# A nanobody against a Streptomyces recombinase family protein

The surface this nanobody covers is a helix face, with nonpolar side chains among charged ones, plus the loop and short strand that follow it. The target is a Streptomyces recombinase family protein, possibly just one domain of it.

Target: MAEHSPQPSLPTAAQLGSPRALGVVRLSTVTGVTTSPDRQRAAILLCAERLRLTLIAEAADLGVSARQTSPFDRPSLSSWLQRPDAFDAVVWSHVDRAVRSVPHMSQLLDWGKKHTTTLIFAMPEGLVPHPRP

Starting nanobody: QVQLQESGGGLVQAGGSLRLSCAASGRTSSIFLVGWFRQAPGTEREFVAAISTSSGSTYYADSVKGRFTISIDKAKNTVYLQMNSLKPEDTAVYYCAATTLGASGEFEKYWGQGTQVTVSS

Here is the predicted structure of the unmutated complex.
């Protein structure tokens, strides 16, 4: 059964009364030598709940190496990063789900600063400021 | 859409047990995580426990590990929270929440109405 209308567009922060978060999942292989998608999703959802963010969508890049590709070259994530006004924060379960090199981390931090987008790593060491109050 | 109905709350003495139930109806096939949250007066809502509907993996807040057990009966579309060794600080309204992930990657979250748990000393 379909919802009331055609597939809904992404909500604004005003419609939700809270900052909008993009959850990001990445696996280097589909064979499961890394954290499974379910565990990444759970960490992201619980982090967003703790921080009072509304998790609006997921970008998933399965079979994609963080060592070999920058965040801006990953198919699903890169399409979202081209639309910075659609969300206020980006949440990964761990830093290594986002980047595995200093140059890629620098690119990501510069992008976040430019667009005033908060970058959040749900598991240890991933504290960054919220978007503007 | 998805509707959630909680039950099983009530008054219990410290050290006692309660079992909460959350029955889901509607478009339940898109649910990938069901969880329990609680809110005591004057506090922010806090996570208690969650279970993945696909893998059965469970997650617990540190404050309830070893005392609470979350489980699912998929045939009944019902998630349970078994609460043992209850303490006065467990007193709160307990809410069931279900999260769906759509084919286009959209998340939606559904909440029950809440059920009161009161633990007396």
């Amino acid at each position: 059964m379909a919802e009331h209308s055609p597939q809904p567009s992404l909500p604004t922060a005003a419609q939700l009364g809270s900052p909008r978060a993009l959850g990001v999942v990445r696996l280097s292989t589909v064979t499961g030598v890394t954290t499974s998608p379910d565990r990444q999703r759970a960490a992201i959802l619980l982090c967003a709940e703790r921080l009072r963010l509304t998790l609006i969508a997921e970008a998933a890049d399965l079979g994609v190496s963080a060592r070999q590709t920058s965040p801006f070259d990953r198919p699903s994530l890169s399409s979202w990063l081209q639309r910075p006004d659609a969300f206020d924060a980006v949440v990964w379960s761990h830093v290594d789900r986002a980047v595995r090199s200093v140059p890629h981390m620098s690119q990501l931090l510069d992008w976040g600063k430019k667009h005033t987008t908060t970058l959040i790593f749900a598991m240890p060491e991933g504290l960054v400021p919220h978007p503007r109050p | 859409q998805v509707q959630l109905q909680e039950s099983g709350g009530g008054l219990v003495q410290a050290g006692g047990s309660l079992r909460l139930s959350c029955a889901a109806s509607g478009r339940t096939s898109s649910i990938f995580l069901v969880g329990w949250f609680r809110q005591a007066p004057g506090t922010e809502r806090e996570f208690v426990a969650a279970i993945s509907t696909s893998s059965g993996s469970t997650y617990y807040a540190d404050s309830v590990k070893g005392r609470f057990t979350i489980s699912i009966d998929k045939a009944k579309n019902t998630v349970y929270l078994q609460m043992n060794s209850l303490k006065p600080e467990d007193t709160a309204v307990y809410y069931c929440a279900a999260t769906t992930l759509g084919a286009s990657g959209e998340f939606e979250k559904y909440w029950g109405q809440g059920t009161q748990v009161t633990v007396s000393s």

Numbering runs sequentially along each chain, with no antibody scheme. Every structure and verdict here comes from computation, and no affinity has been measured. Each candidate is built on and compared with the baseline, the best design so far.

## The CDR3 and CDR2 contacts

In our computational screen, the first candidate, L101H with F107A, is predicted to weaken binding. In the baseline, binder L101 lies against target R41 and E58. Binder F107 spreads across target L45 and L55 through E58, making a backbone hydrogen bond with I56. The candidate has no reliable pose. Removing that broad ring is a plausible cause, but the histidine may contribute too.

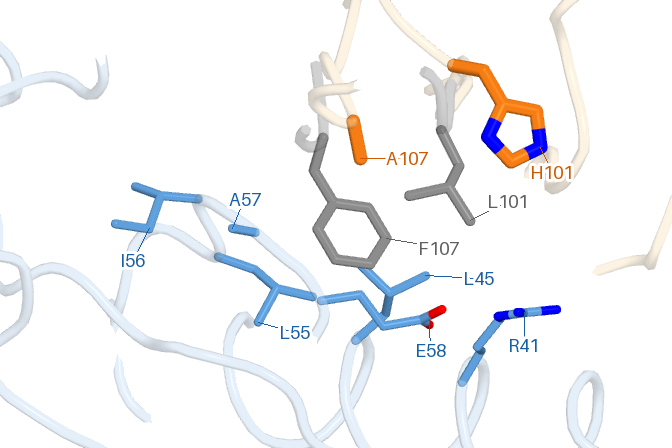
F107A and L101H laid onto the baseline's pose near target R41, L45 and L55 through E58, with old side chains gray, new ones orange and target residues blue. Throughout, dashed lines are the polar contacts of just the one model drawn; only those that persist from model to model count as bonds in the text.

From what the model says, T53W with S57E likely enhances binding. Neither original binder residue holds a steady contact, and W53 makes none either. E57, however, rests against target R39 and forms a salt bridge with it, while the bridge from binder R45 to target E49 disappears. The new charge pair is the likelier explanation, though it isn't tested alone. Both edits enter the baseline.

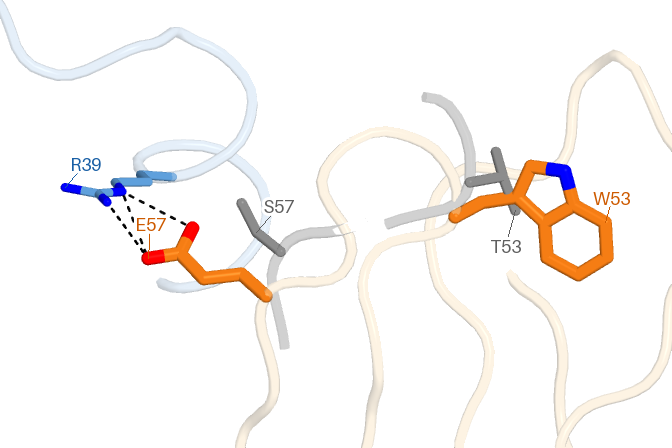
S57E and T53W, with target R39.

Carrying E57Q and L101I, the binder is predicted to interact far more weakly than the baseline, and the model cannot place it confidently. Glutamine lacks the charge that pairs with target R39, while isoleucine changes the shape presented to target R41 and E58. Either could matter.

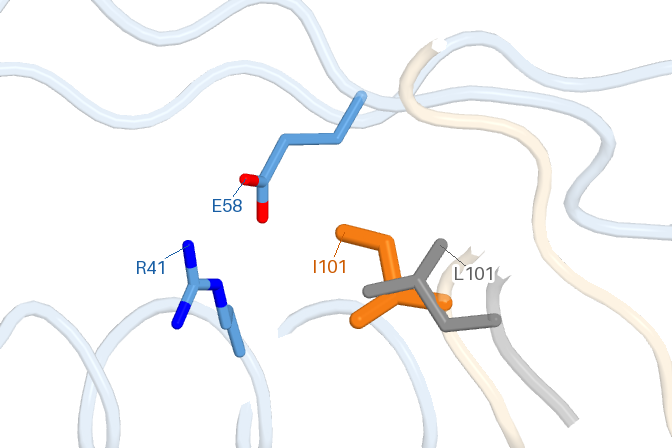
L101I beside target R41 and E58.

## CDR1 and its neighbors on the helix

L33I with L101Y comes out of the screen with much weaker predicted binding. Binder L33 normally sits on target L45 and L46, a natural match between leucines. Isoleucine branches closer to the backbone, and tyrosine asks for more room beside target R41 and E58. With no dependable pose, neither misfit can be confirmed.

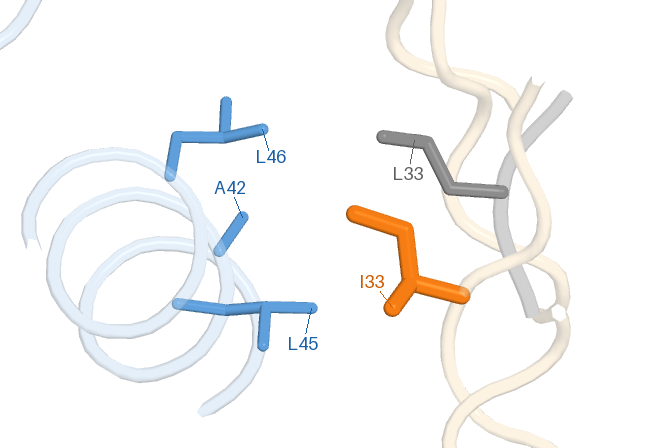
L33I near target A42, L45 and L46.

The model says F32W with Y59I likely diminishes binding sharply. In the baseline, binder F32 covers target R41 and L45, and binder Y59 covers target A42 and L46. One ring grows and the other is removed, which could upset the fit along the helix, but no trustworthy pose emerges to show how.

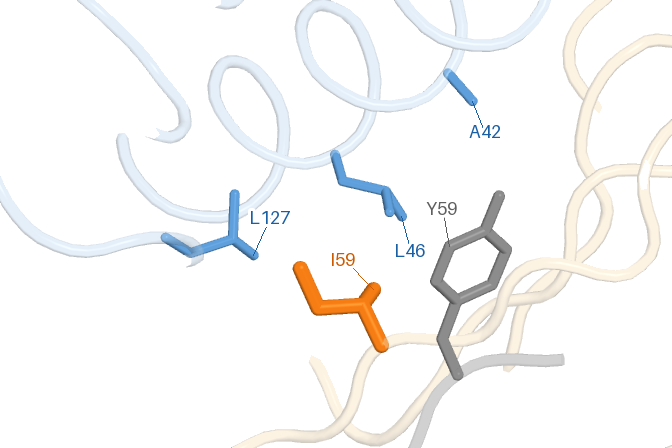
Y59I near target A42, L46 and L127.

With R27Y and L101K, the modelled interaction is far weaker than the baseline's, and the placement is uncertain. Binder R27 has no stable contact to lose. Lysine at 101 could in principle pair with target E58, but it also brings positive charge near target R41, which may be the greater cost.

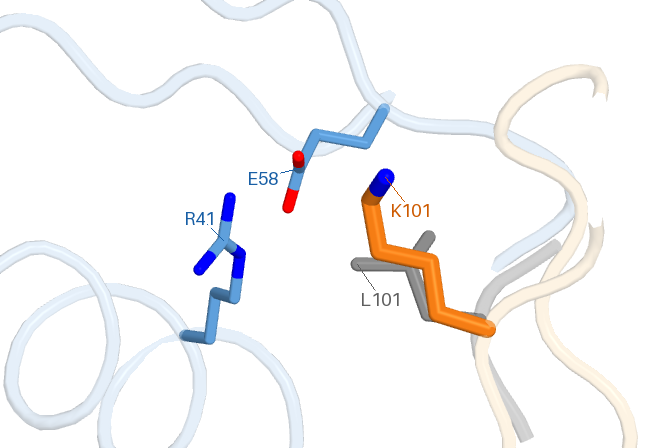
L101K beside target R41 and E58.

The screen predicts weaker binding for F32L with L101I. The pose shifts: binder L32 keeps target R41 but loses L45, and binder I101 keeps target E58 but loses R41. Binder F107 picks up target L45, apparently without making up the difference. Since I101 permits a pose here, E57Q may have contributed to the earlier loss of one.

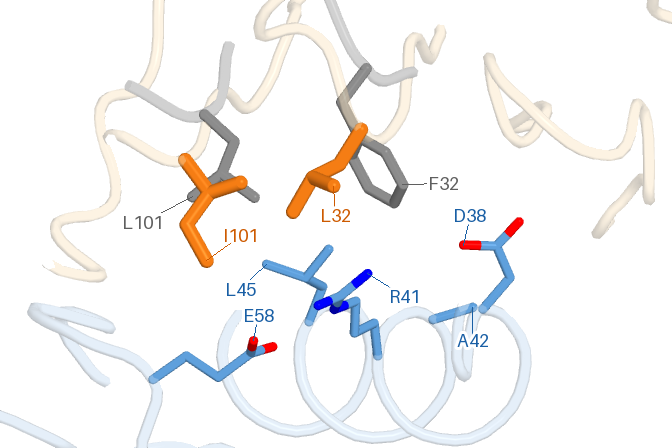
F32L and L101I with target D38, R41, A42, L45 and E58.

## CDR3 and the target strand

According to the model, F107Y likely has little effect on binding. Tyrosine covers target L55 through E58 just as phenylalanine does. A hydrogen bond to E58 appears, while the backbone bond with I56 drops out. Keeping the ring seems to be what counts, and the baseline retains F107.

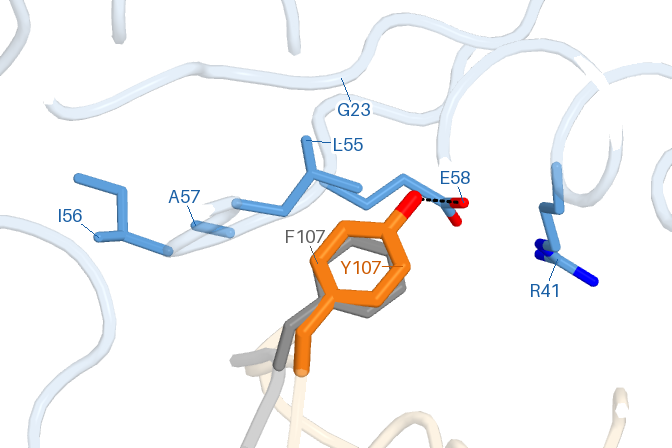
F107Y among target R41, L55, I56, A57 and E58.

A binder carrying S54W and E106S is expected to bind far more weakly than the baseline. Binder S54 hydrogen-bonds to target D38, whereas binder E106 only grazes target I56 and A57. The candidate finds no convincing pose. Swapping a small hydroxyl for a bulky indole is the more obvious suspect, although the edits aren't separated.

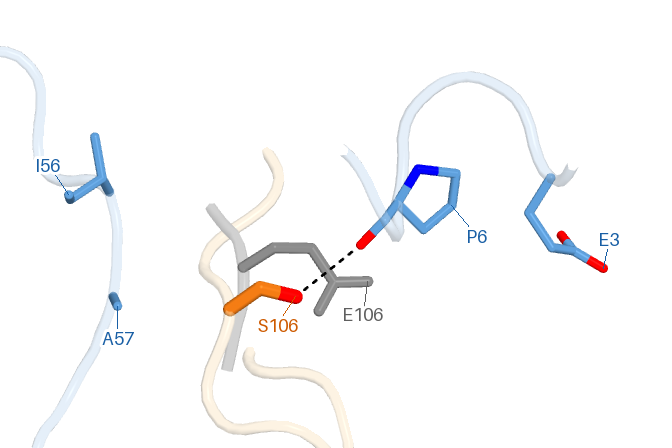
E106S near target E3, P6, I56 and A57.

In the screen, T99K with G102D is predicted to weaken binding greatly, leaving no reliable pose. Binder T99 touches target L45, where a long, charged lysine may fit poorly. Binder G102 has no lasting contact, but replacing a glycine can restrict the shapes open to CDR3.

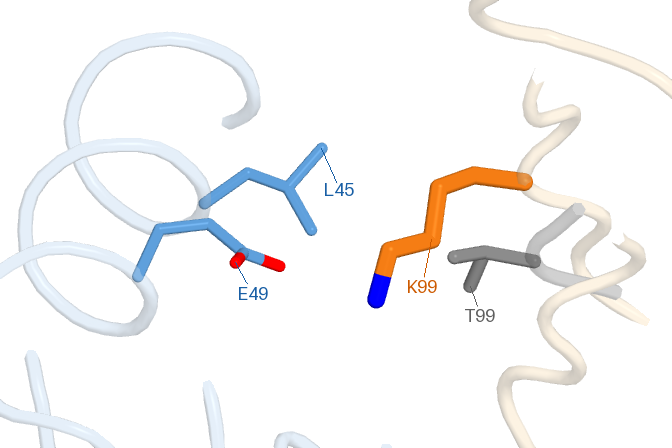
T99K near target L45 and E49.

Going by the model, R27W with S104D likely reduces binding. Neither binder position makes a steady target contact before or after, so the contacts don't explain this result.

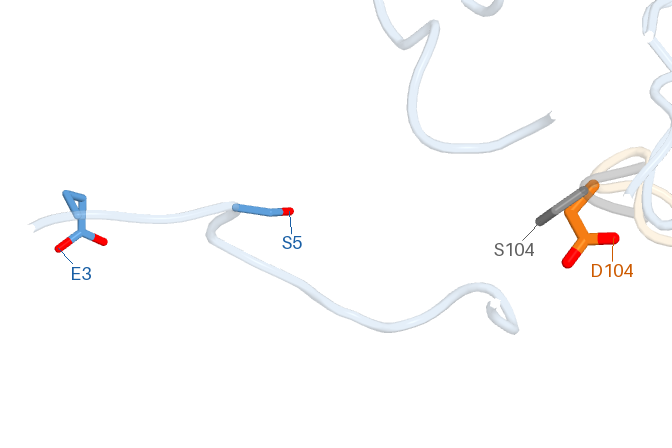
S104D near target E3 and S5.

Carrying Y59E and F107G, the binder forms a much weaker predicted interaction and cannot be placed with confidence. These edits strip the rings from target A42 and L46 and from the stretch between L55 and E58. A charged glutamate is a poor substitute on nonpolar surface, and glycine offers no side chain at all.

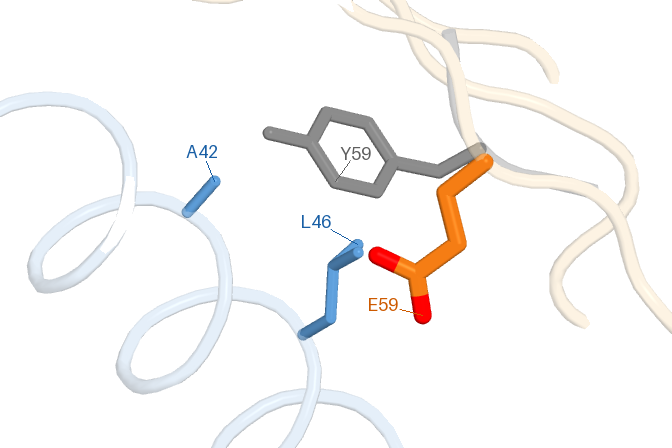
Y59E laid onto the baseline's pose beside target A42 and L46.

## The helix face and the strand beside it

Our screen predicts that T99N strengthens binding. Asparagine touches target L45 as threonine did, but the pose moves. Binder L33 trades target L45 for A42, and binder R45 regains its salt bridge with target E49. The edit is isolated, so the gain is its own, perhaps through reseating the binder. N99 joins the baseline.

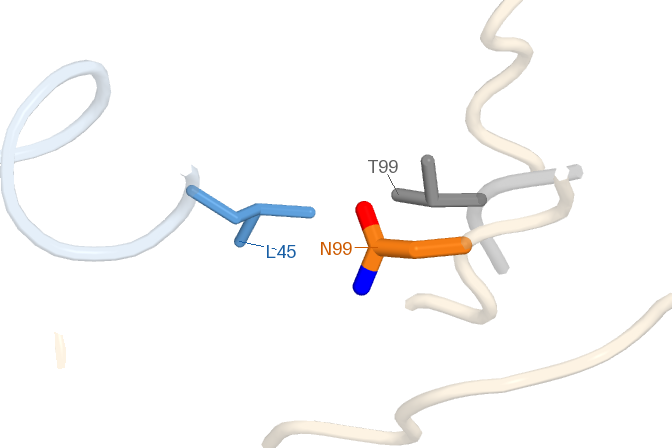
T99N beside target L45.

From the model's output, S55D likely diminishes binding. Binder S55 has no regular partner, and D55 gains a salt bridge with target R39. However, the pose shifts and binder L33 loses target A42. Binder E57 already pairs with R39, so a second acid may add too little to pay for the disturbance.

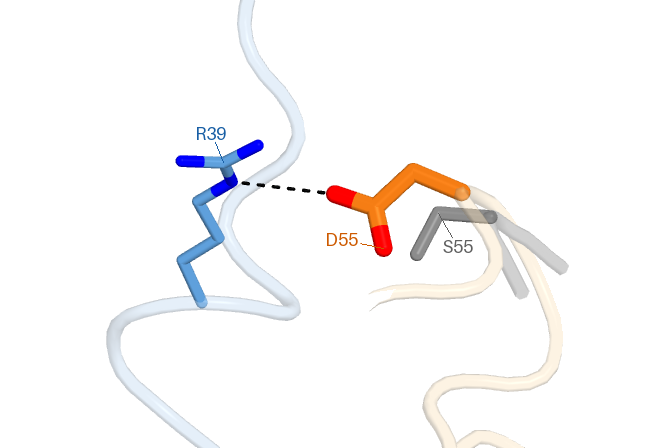
S55D beside target R39.

With F107Y on this newer baseline, the predicted interaction roughly matches the baseline's. Tyrosine preserves both the contact with target L55 through E58 and the backbone hydrogen bond with I56. The hydroxyl again brings no evident advantage, and F107 stays.

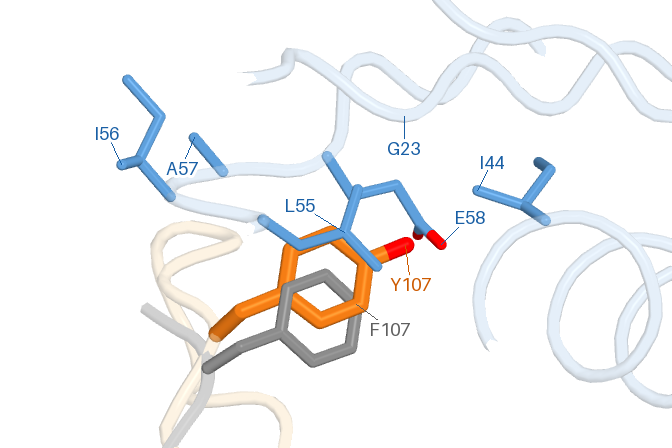
F107Y among target I44, L55, I56, A57 and E58.

In the screen, F32V with S52L is predicted to strengthen binding. Binder V32 keeps target R41 but gives up L45. Binder S52 only brushed target D38, whereas L52 nestles against both D38 and A42. As the pose shifts, binder L33 moves from target A42 onto L45 and L46, and binder F107 reaches L45 too.

F32L also gave up target L45, in a candidate that fared worse, so shrinking position 32 is no sure gain. Better coverage of the helix by L52 is a plausible reason, but neither edit is isolated. Both are carried forward.

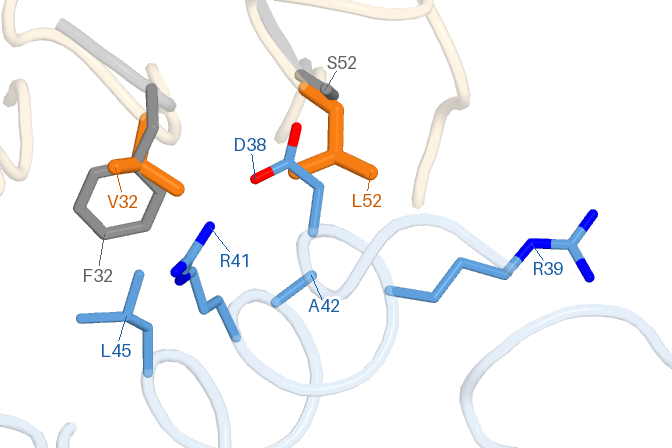
F32V and S52L with target D38, R39, R41, A42 and L45.

The model suggests that Y59E with N99V greatly diminishes binding, and it offers no credible pose. Binder Y59's cover over target A42 and L46 is exchanged for a charge, and valine replaces the polar N99 beside target L45. Both candidates containing Y59E fare badly, which points to that edit without isolating it.

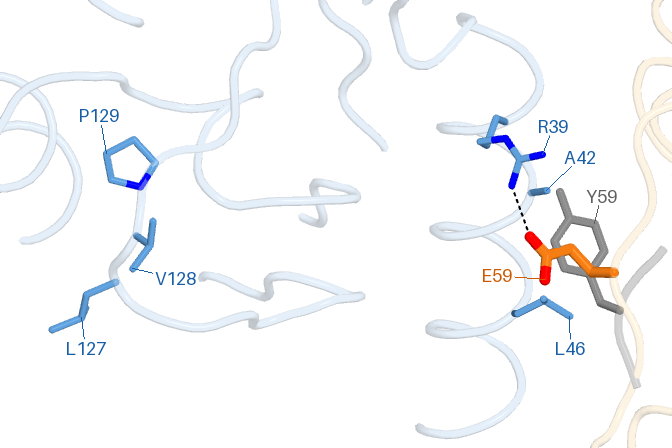
Y59E near target R39, A42, L46 and L127 through P129.

Carrying F107Q, the binder is predicted to interact far more weakly than the baseline. Glutamine keeps target L55, I56 and A57, along with the backbone hydrogen bond to I56, but loses L45 and E58 as the pose shifts. This single edit suggests that the backbone bond is not enough without a broad ring spanning helix and strand.

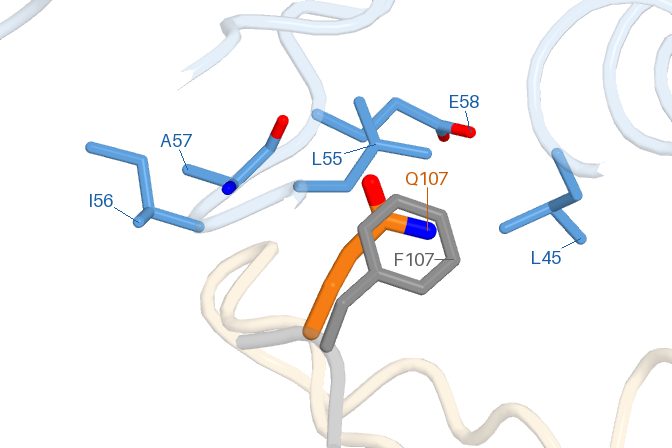
F107Q among target L45, L55, I56, A57 and E58.

## What this target wants

The best design overall carries F32V, S52L, T53W, S57E and T99N. Its interface is modelled with confidence, and its predicted binding is far better than the starting nanobody's.

Final nanobody: QVQLQESGGGLVQAGGSLRLSCAASGRTSSIVLVGWFRQAPGTEREFVAAILWSSGETYYADSVKGRFTISIDKAKNTVYLQMNSLKPEDTAVYYCAANTLGASGEFEKYWGQGTQVTVSS

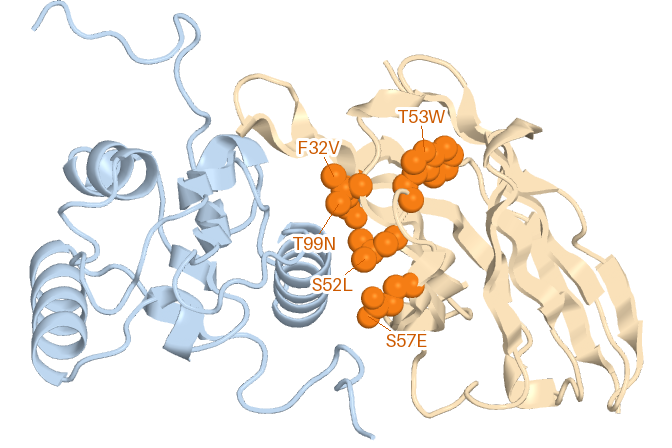
The final complex, with the target pale blue, the binder pale orange and side chains that differ from the start as orange spheres.

The predictions favor nonpolar cover over target A42, L45 and L46, supplied by binder L33, F47, L52 and Y59, with V32 against target R41. Beside target L45, the compact, polar N99 is preferred to threonine. The clearest requirement is an aromatic ring at binder 107, either phenylalanine or tyrosine. Binder G105 and F107 also make backbone hydrogen bonds with target E58 and I56. Leucine looks safest at binder 101, though every replacement came with another edit.

Around that core, the favored design matches the target's polar groups. Binder E57 pairs with target R39, and the small S54 hydrogen-bonds to target D38. Binder E44 pairs with target R52, while binder R45 and K109 pair with target E49. Those last pairs were never edited directly.

The predictions argue against losing the ring at binder 107 or adding a second acid at 55. More tentatively, they disfavor charge at 59, lysine at 99 or 101, and bulk at 54. A new salt bridge or hydrogen bond is best judged by what happens to the rest of the modelled interface.